Interviewer: The target is a cupin domain-containing protein from Actinomycetota, annotated as (S)-ureidoglycine aminohydrolase, and our sequence may be just one domain of it. The binder is a nanobody.

Target sequence: MAVHGVEIWVDGANSAGIWQVSPGPSYFRQDENEVIYVLSGRMTVTPDGGEPLDVGAGDIAVFPLGWAGSWVIHETLRKVYITFG

Starting nanobody: EVQLLESGGGEVQPGGSLRLSCAASGFSENTLFISWYRQAPGKQREWVSTIFPNGNIFYAESVKGRFTISRDNAKNTLYLQMSSLRAEDTAVYYCAKDESIPSTRGPIDPYDYWGQGTLVTVKP

The two are predicted to dock like this:
Amino acid sequence: MAVHGVEIWVDGANSAGIWQVSPGPSYFRQDENEVIYVLSGRMTVTPDGGEPLDVGAGDIAVFPLGWAGSWVIHETLRKVYITFG
Amino acid sequence: EVQLLESGGGEVQPGGSLRLSCAASGFSENTLFISWYRQAPGKQREWVSTIFPNGNIFYAESVKGRFTISRDNAKNTLYLQMSSLRAEDTAVYYCAKDESIPSTRGPIDPYDYWGQGTLVTVKP
Repeated sequence: MAVHGVEIWVDGANSAGIWQVSPGPSYFRQDENEVIYVLSGRMTVTPDGGEPLDVGAGDIAVFPLGWAGSWVIHETLRKVYITFG
Repeated sequence: EVQLLESGGGEVQPGGSLRLSCAASGFSENTLFISWYRQAPGKQREWVSTIFPNGNIFYAESVKGRFTISRDNAKNTLYLQMSSLRAEDTAVYYCAKDESIPSTRGPIDPYDYWGQGTLVTVKP
């Protein structure tokens, strides 16, 4: 997977930026709250113990602090992200 | 020390089949997922397939329906069964393993360990 990102704004635990990743898998345990808006691309998000959810362009997704699960990028995904504590 | 060793590559006619193996040693409980990647000459490495510890399986669109990933935990071996092979499948195939926990902004480079690769050549 190839990752590209730009932090537009950072103030302590809070940040906003743009992030892009090529197809491939990942697994997260979120250490902050994150809201994303998907500009382009497509992925499957599966919370631990939960059902898979398709996420693509135009969608908003929320990953609260402590969220754990997998992301699988099917088409290069570009997102706006906002993180806060 | 973690080592990944791919095998099973070779030459095959279009429409043919091959099974690749990835023997792993030095596994830890922190293994998050194991994947197949491939790299054709002059191109960037591209994702092929992944199996997660919970058994969930994913494929790249270019191989979906033709390739099957599986694992044998007793043998610490990952397999890639390839069918209906095409000239564009010609590449060095790598297995890769991730034990890192990615950042909250998404994956940066999730793979900690890579094999040396096995060559698959699909004749024109």

Where is the site?

Designer: Mostly on the target's strands. All structures and binding effects here are computed, and only experiments could confirm them. Numbering is sequential along each chain, without an antibody scheme.

The target's P25 is central, touched by the binder's F33, W47, T50, F52 and Y111. Binder L32 and F33 rest on target Y27, binder F58 covers target T44 and V72, and binder E61 forms a salt bridge with target R42.

Interviewer: What happens with the binder swaps F58→Q + G106→V + P107→V?

Designer: They are expected to hurt badly. In the parent, meaning the best design so far, F58 in CDR2 lies on target T44 and V72, while in CDR3, P107 rests on target F28 and G106 grazes it. The candidate cannot be placed reliably, so there are no new contacts to compare.

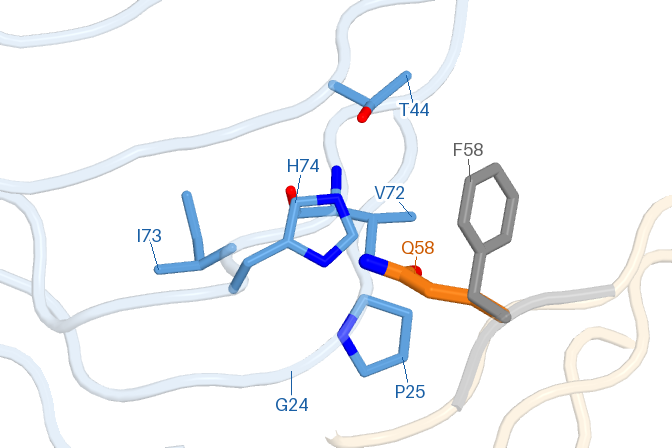
F58→Q overlaid on the parent's pose near target T44 and V72, with the old side chain gray, the new one orange and target residues blue. Here and below, any dashes link polar atoms that lie close in one sampled model; the text counts only contacts that most of the models share.

Interviewer: And D98→L + I101→Q + I108→Y?

Designer: These CDR3 swaps are expected to help. L98 reaches target P25, where aspartate had no steady contact. I101 leaned on target R29; Q101 makes backbone-to-backbone hydrogen bonds with target Y27 and R29 and touches F28. Y108 settles against target M1 and V3, which isoleucine only brushed, touches W19 and hydrogen-bonds to S26.

CDR1 gives up some packing, but broader CDR3 contact may outweigh that. This candidate becomes the parent.

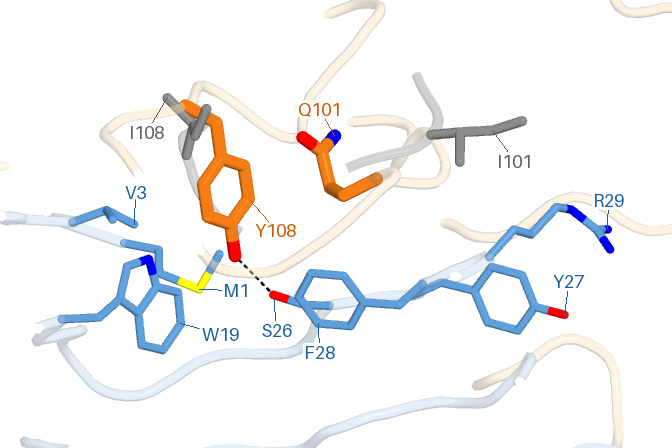
I101→Q and I108→Y with target M1, V3, W19 and S26 through R29.

Interviewer: How about Q101→W + T104→R?

Designer: That pair is expected to hurt. W101 lies along target S26, Y27 and F28 without glutamine's backbone bonds. T104 nestled among target W19, F28, E34 and W71, hydrogen-bonding to W19, E34 and K79, whereas arginine only skims F28. It may be too long for that recess.

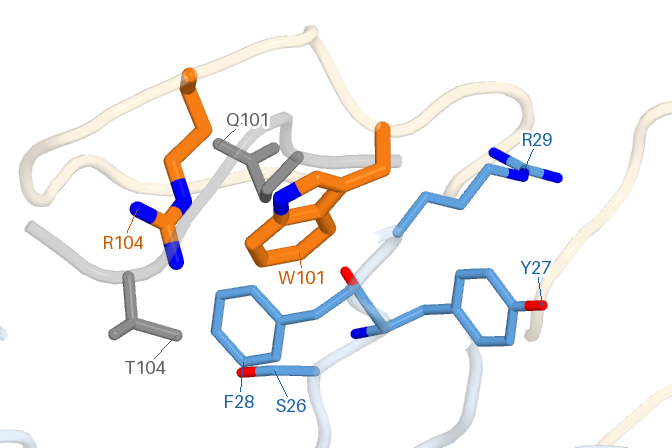
Q101→W and T104→R by target S26 through R29, with the parent overlaid on the new pose.

Interviewer: What of S35→G + F52→H + Y111→H?

Designer: These are expected to hurt severely. The parent's S35 and Y111 just brush target P25, but F52 sits against P25, S70 and V72. No trustworthy pose emerges for the candidate. A more polar ring at 52 may suit that largely nonpolar patch poorly, though glycine could also loosen the fold.

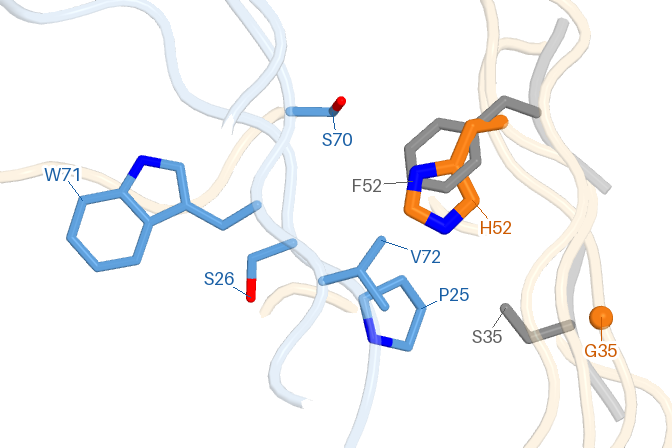
F52→H and S35→G overlaid on the parent's pose near target P25, S70 and V72.

Interviewer: And F58→K + G106→I + P110→Y?

Designer: The combination is expected to hurt. F58 covered target T44, V72 and H74, and lysine keeps only V72. Position 106 trades faint contact with target W19 and Y81 for packing on E7, while 110 stays on target M1. CDR2 gains contact with target Y27, but the salt bridge to target R42 disappears. Losing that bridge and the flat ring may be the cost.

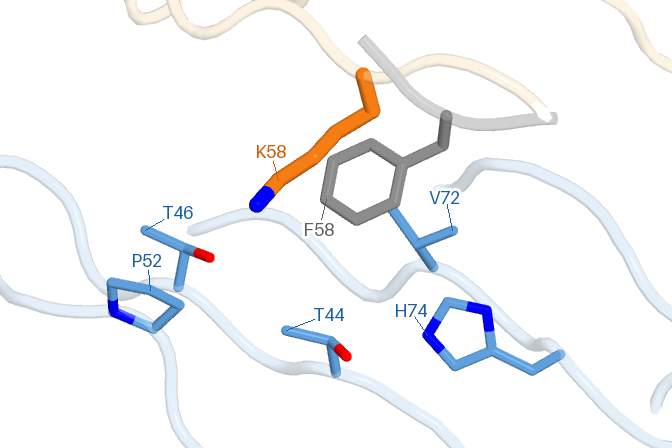
F58→K beside target T44, V72 and H74.

Interviewer: What does R105→L + Y108→F do?

Designer: It is expected to hurt a great deal, leaving no dependable pose. The parent's R105 forms salt bridges with target E7 and E32, and Y108 hydrogen-bonds to target S26. Leucine lacks the charge and phenylalanine the hydroxyl, so either loss could matter.

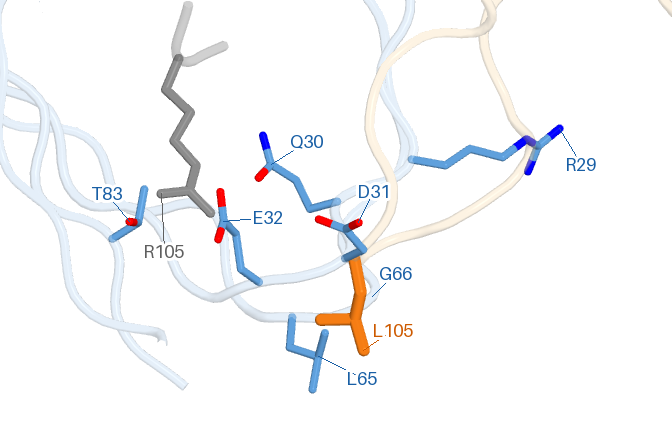
R105→L overlaid on the parent's pose near target D31, E32 and T83.

Interviewer: And F58→L + G106→V?

Designer: This too is expected to hurt badly, and the binder's placement becomes uncertain. Leucine is hydrophobic but may not replace a ring lying across target T44, V72 and H74. Alternatively, valine may restrict a bend that glycine allows near target W19 and Y81.

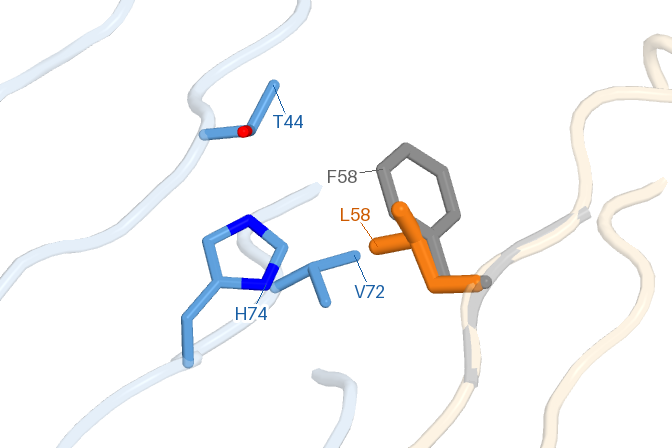
F58→L overlaid on the parent's pose by target T44, V72 and H74.

Interviewer: How does T50→V + F58→Y fare?

Designer: It is expected to help, and both CDR2 swaps carry forward. V50 touches target P25 as threonine did, and Y58 keeps target T44 and V72 while dropping H74. The contacts alone don't explain the gain. Possibly a methyl in place of threonine's hydroxyl suits the proline better, while tyrosine preserves the aromatic face.

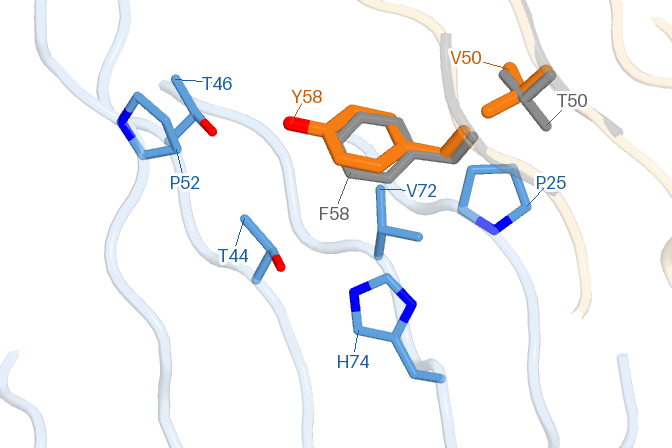
T50→V and F58→Y with target P25, T44, V72 and H74.

Interviewer: What about Y58→I + R105→Y?

Designer: Those are expected to hurt greatly. They remove the ring on target T44 and V72, along with an arginine that pairs with target E32 and lies against S15, Y81 and T83. Without a credible pose, I can't say what the replacements touch.

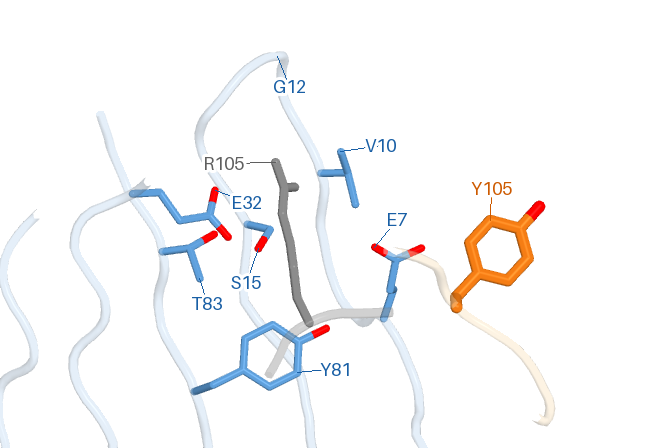
R105→Y overlaid on the parent's pose near target S15, E32, Y81 and T83.

Interviewer: And F52→V + S103→W?

Designer: They are expected to hurt. Valine loses phenylalanine's contact with target P25 and hardly reaches S70 and V72. S103 hydrogen-bonded to target E32, whereas tryptophan merely grazes D31, and binder P102 loses its backbone bond to that aspartate. One side chain may be too small and the other too bulky.

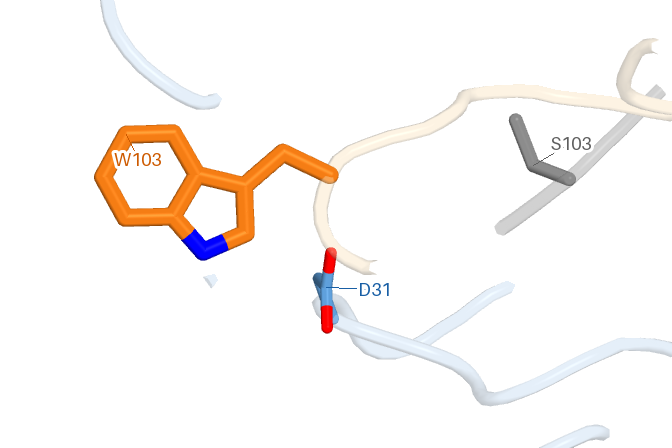
S103→W near target D31, with the parent overlaid on the new pose.

Interviewer: What comes of L98→H + R105→Y?

Designer: The pair is expected to hurt severely. H98 lets go of target P25. Y105 keeps target Y81 and hydrogen-bonds to E7, but the salt bridge with E32 is gone. A neutral ring may be a poor substitute for arginine beside those acids, though histidine could share the blame.

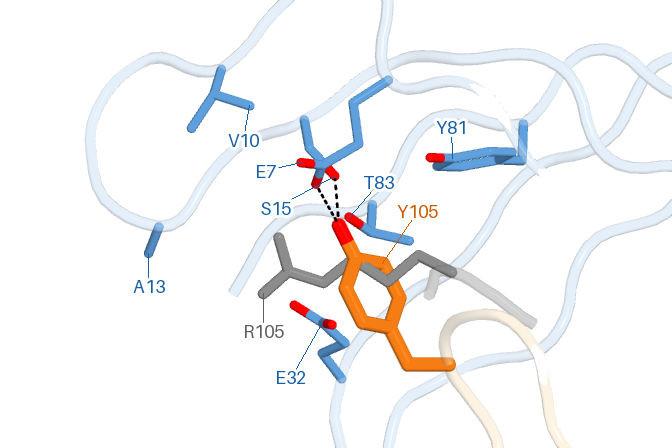
R105→Y among target E7, E32 and Y81.

Interviewer: And S100→Y + T104→V + Y111→S?

Designer: These are expected to make little difference, so the parent stays. Y100 keeps serine's contact with target Y27 and R29, adds F28, and hydrogen-bonds to Y27 and D48. V104 still touches target W19 and F28 but loses threonine's hydrogen bonds, and S111 gives up a faint touch on target P25. Gains and losses may cancel.

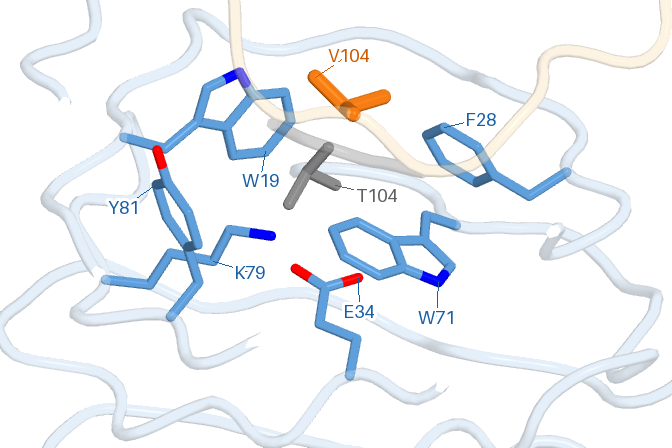
T104→V among target W19, F28, E34 and K79.

Interviewer: How about Y58→Q + T104→E?

Designer: That is expected to hurt badly, with no reliable placement. Glutamine removes the ring from target T44 and V72. Glutamate would put a negative charge where threonine bonded to target E34, so repulsion may contribute.

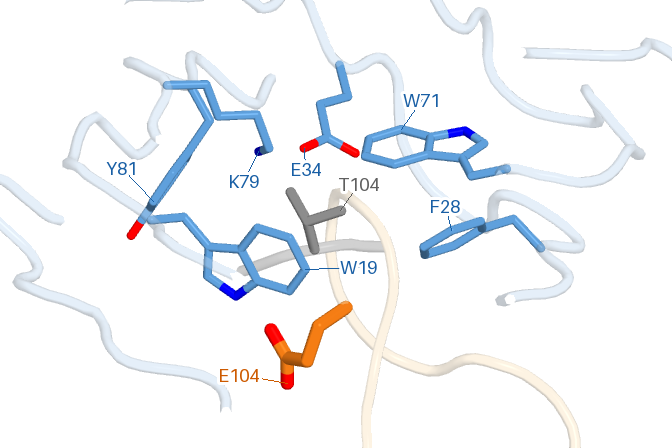
T104→E overlaid on the parent's pose near target W19, E34 and K79.

Interviewer: And Y58→K + S100→F?

Designer: Together they are expected to hurt a lot. K58 holds target V72 but loses T44, and F100 holds target R29 but loses Y27. As with the earlier lysine at 58, binder E61 loses its salt bridge to target R42, perhaps because the added positive charge disturbs that pairing.

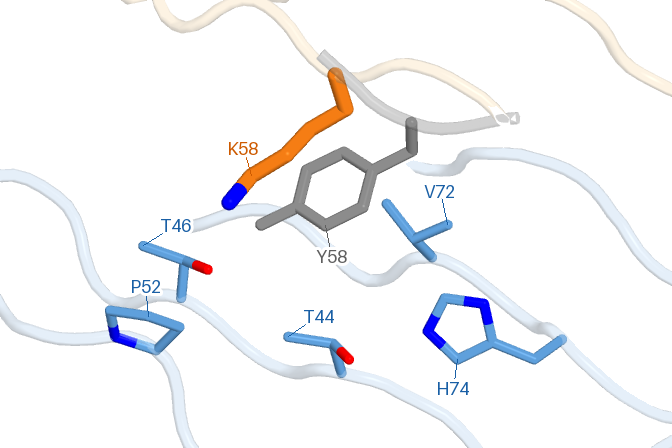
Y58→K beside target T44, V72 and H74.

Interviewer: What happens with Q101→V + T104→P?

Designer: They are expected to help, and this candidate becomes the parent. The pose shifts. V101 rests on target Y27 and R29 in place of glutamine's backbone bonds. P104 gives up threonine's hydrogen bonds to target W19, E34 and K79, only skimming F28, R29 and D31.

In CDR1, L32 regains target Y27, and F33 moves from that tyrosine to target P25 and S26, while binder F52 leaves the proline. With so much lost, the contacts don't readily explain the gain. P104 may stiffen CDR3 in a shape that suits the shifted pose.

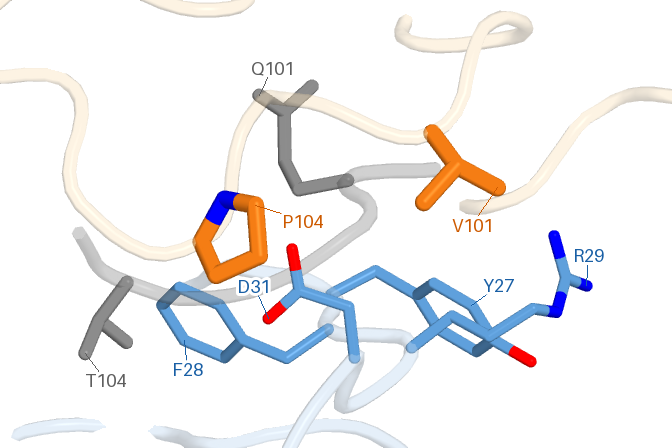
Q101→V and T104→P near target Y27, F28, R29 and D31, with the parent overlaid on the new pose.

Interviewer: And S100→L + V101→Q?

Designer: This pair is expected to hurt. S100 has no steady partner in the parent; leucine reaches target Y27, F28 and R29, and Q101 restores the backbone bonds. However, binder L32 and P102 come off target Y27, and binder F33 off target S26. The new contacts may displace more useful ones.

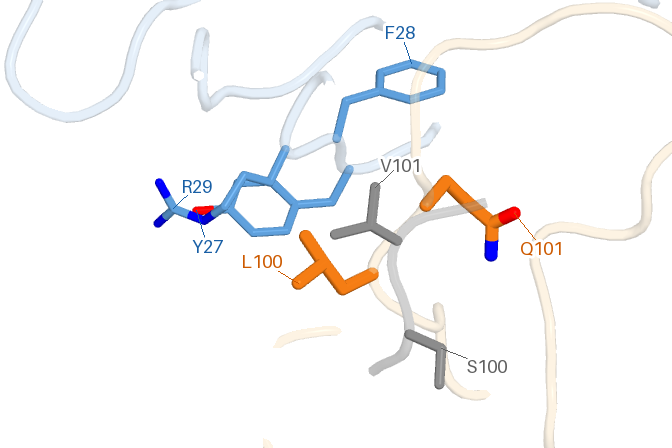
S100→L and V101→Q by target Y27, F28 and R29, with the parent overlaid on the new pose.

Interviewer: What about S100→L + R105→H?

Designer: It is also expected to hurt. L100 again gains target Y27 through R29, while binder V101 loses its packing there and makes a backbone bond instead. H105 touches target Y81 and T83 but forfeits the salt bridge to E32, plausibly because histidine is mostly uncharged.

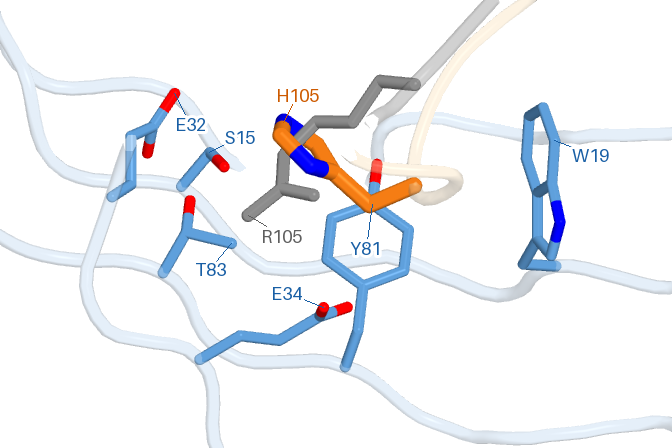
R105→H near target E32, Y81 and T83, with the parent overlaid on the new pose.

Interviewer: And V50→F + L98→M?

Designer: These are expected to hurt severely. F50 stays on target P25, and position 98 goes from brushing target Y27 to lying against S26. Binder Y108 gains target V3 and W19, but binder L32 loses target Y27, and binder F33 slides onto it from P25 and S26. A large ring at 50 may crowd CDR1.

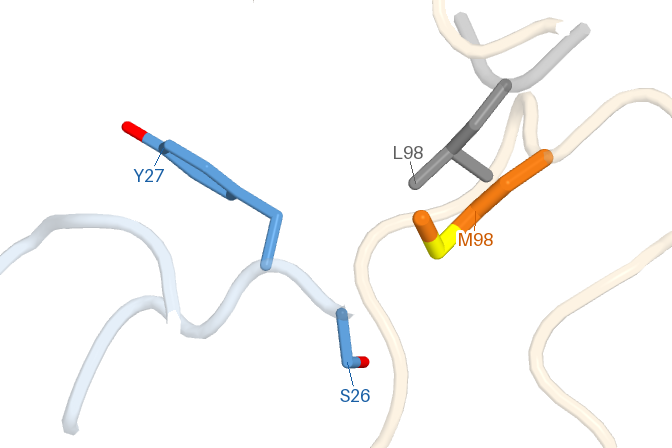
L98→M beside target S26 and Y27.

Interviewer: How does S28→A + S100→L + V101→Q fare?

Designer: It is expected to hurt, as the same swaps are without S28→A. Neither residue at binder position 28 makes steady contact. L100 newly engages target Y27 through R29, and Q101 trades valine's packing for backbone bonds, but the pose shifts and binder L32 and F33 lose their former contacts on target P25 through Y27.

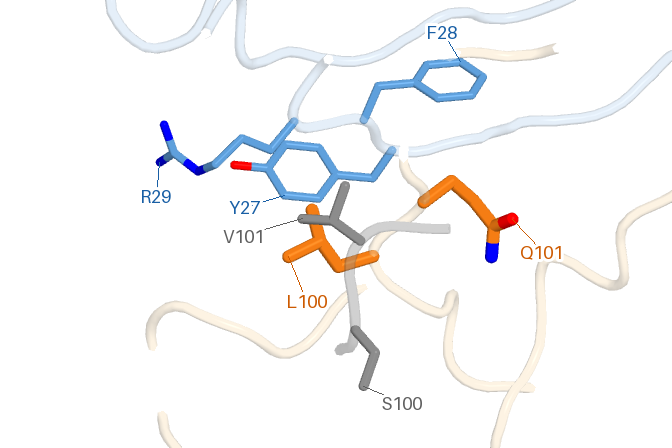
S100→L and V101→Q near target Y27, F28 and R29, with the parent overlaid on the new pose.

Interviewer: Which design comes out best overall?

Designer: The one carrying T50→V + F58→Y + D98→L + I101→V + T104→P + I108→Y. It is predicted to be far better than the start, with a confidently modelled interface.

Final sequence: EVQLLESGGGEVQPGGSLRLSCAASGFSENTLFISWYRQAPGKQREWVSVIFPNGNIYYAESVKGRFTISRDNAKNTLYLQMSSLRAEDTAVYYCAKLESVPSPRGPYDPYDYWGQGTLVTVKP

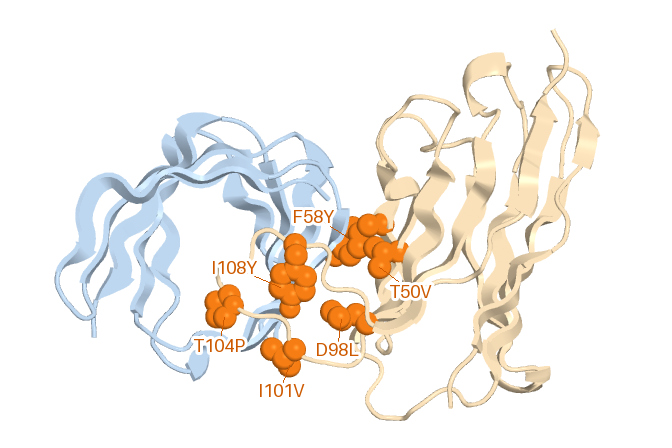
The whole final complex, target pale blue and binder pale orange, with side chains that differ from the start as orange spheres.

Interviewer: So what does this target want from a binder?

Designer: The predictions favor nonpolar and aromatic cover over target P25 and V72, from binder W47, a compact V50, F52 and an aromatic ring at 58. They favor hydrophobic packing on target P25, S26, Y27 and R29, shared among binder L32, F33, V101 and P102, with proline at 104 possibly shaping the loop. Salt bridges complete the interface, from binder E61 to target R42 and binder R105 to target E32.

They disfavor candidates that lose the ring at 58, replace F52 or R105, or put bulk at 50, leucine at 100 or charge at 104. Because the swaps come in groups, each preference is an inference. Extra hydrogen bonds alone don't assure better predicted binding, so weigh each new contact against what it displaces.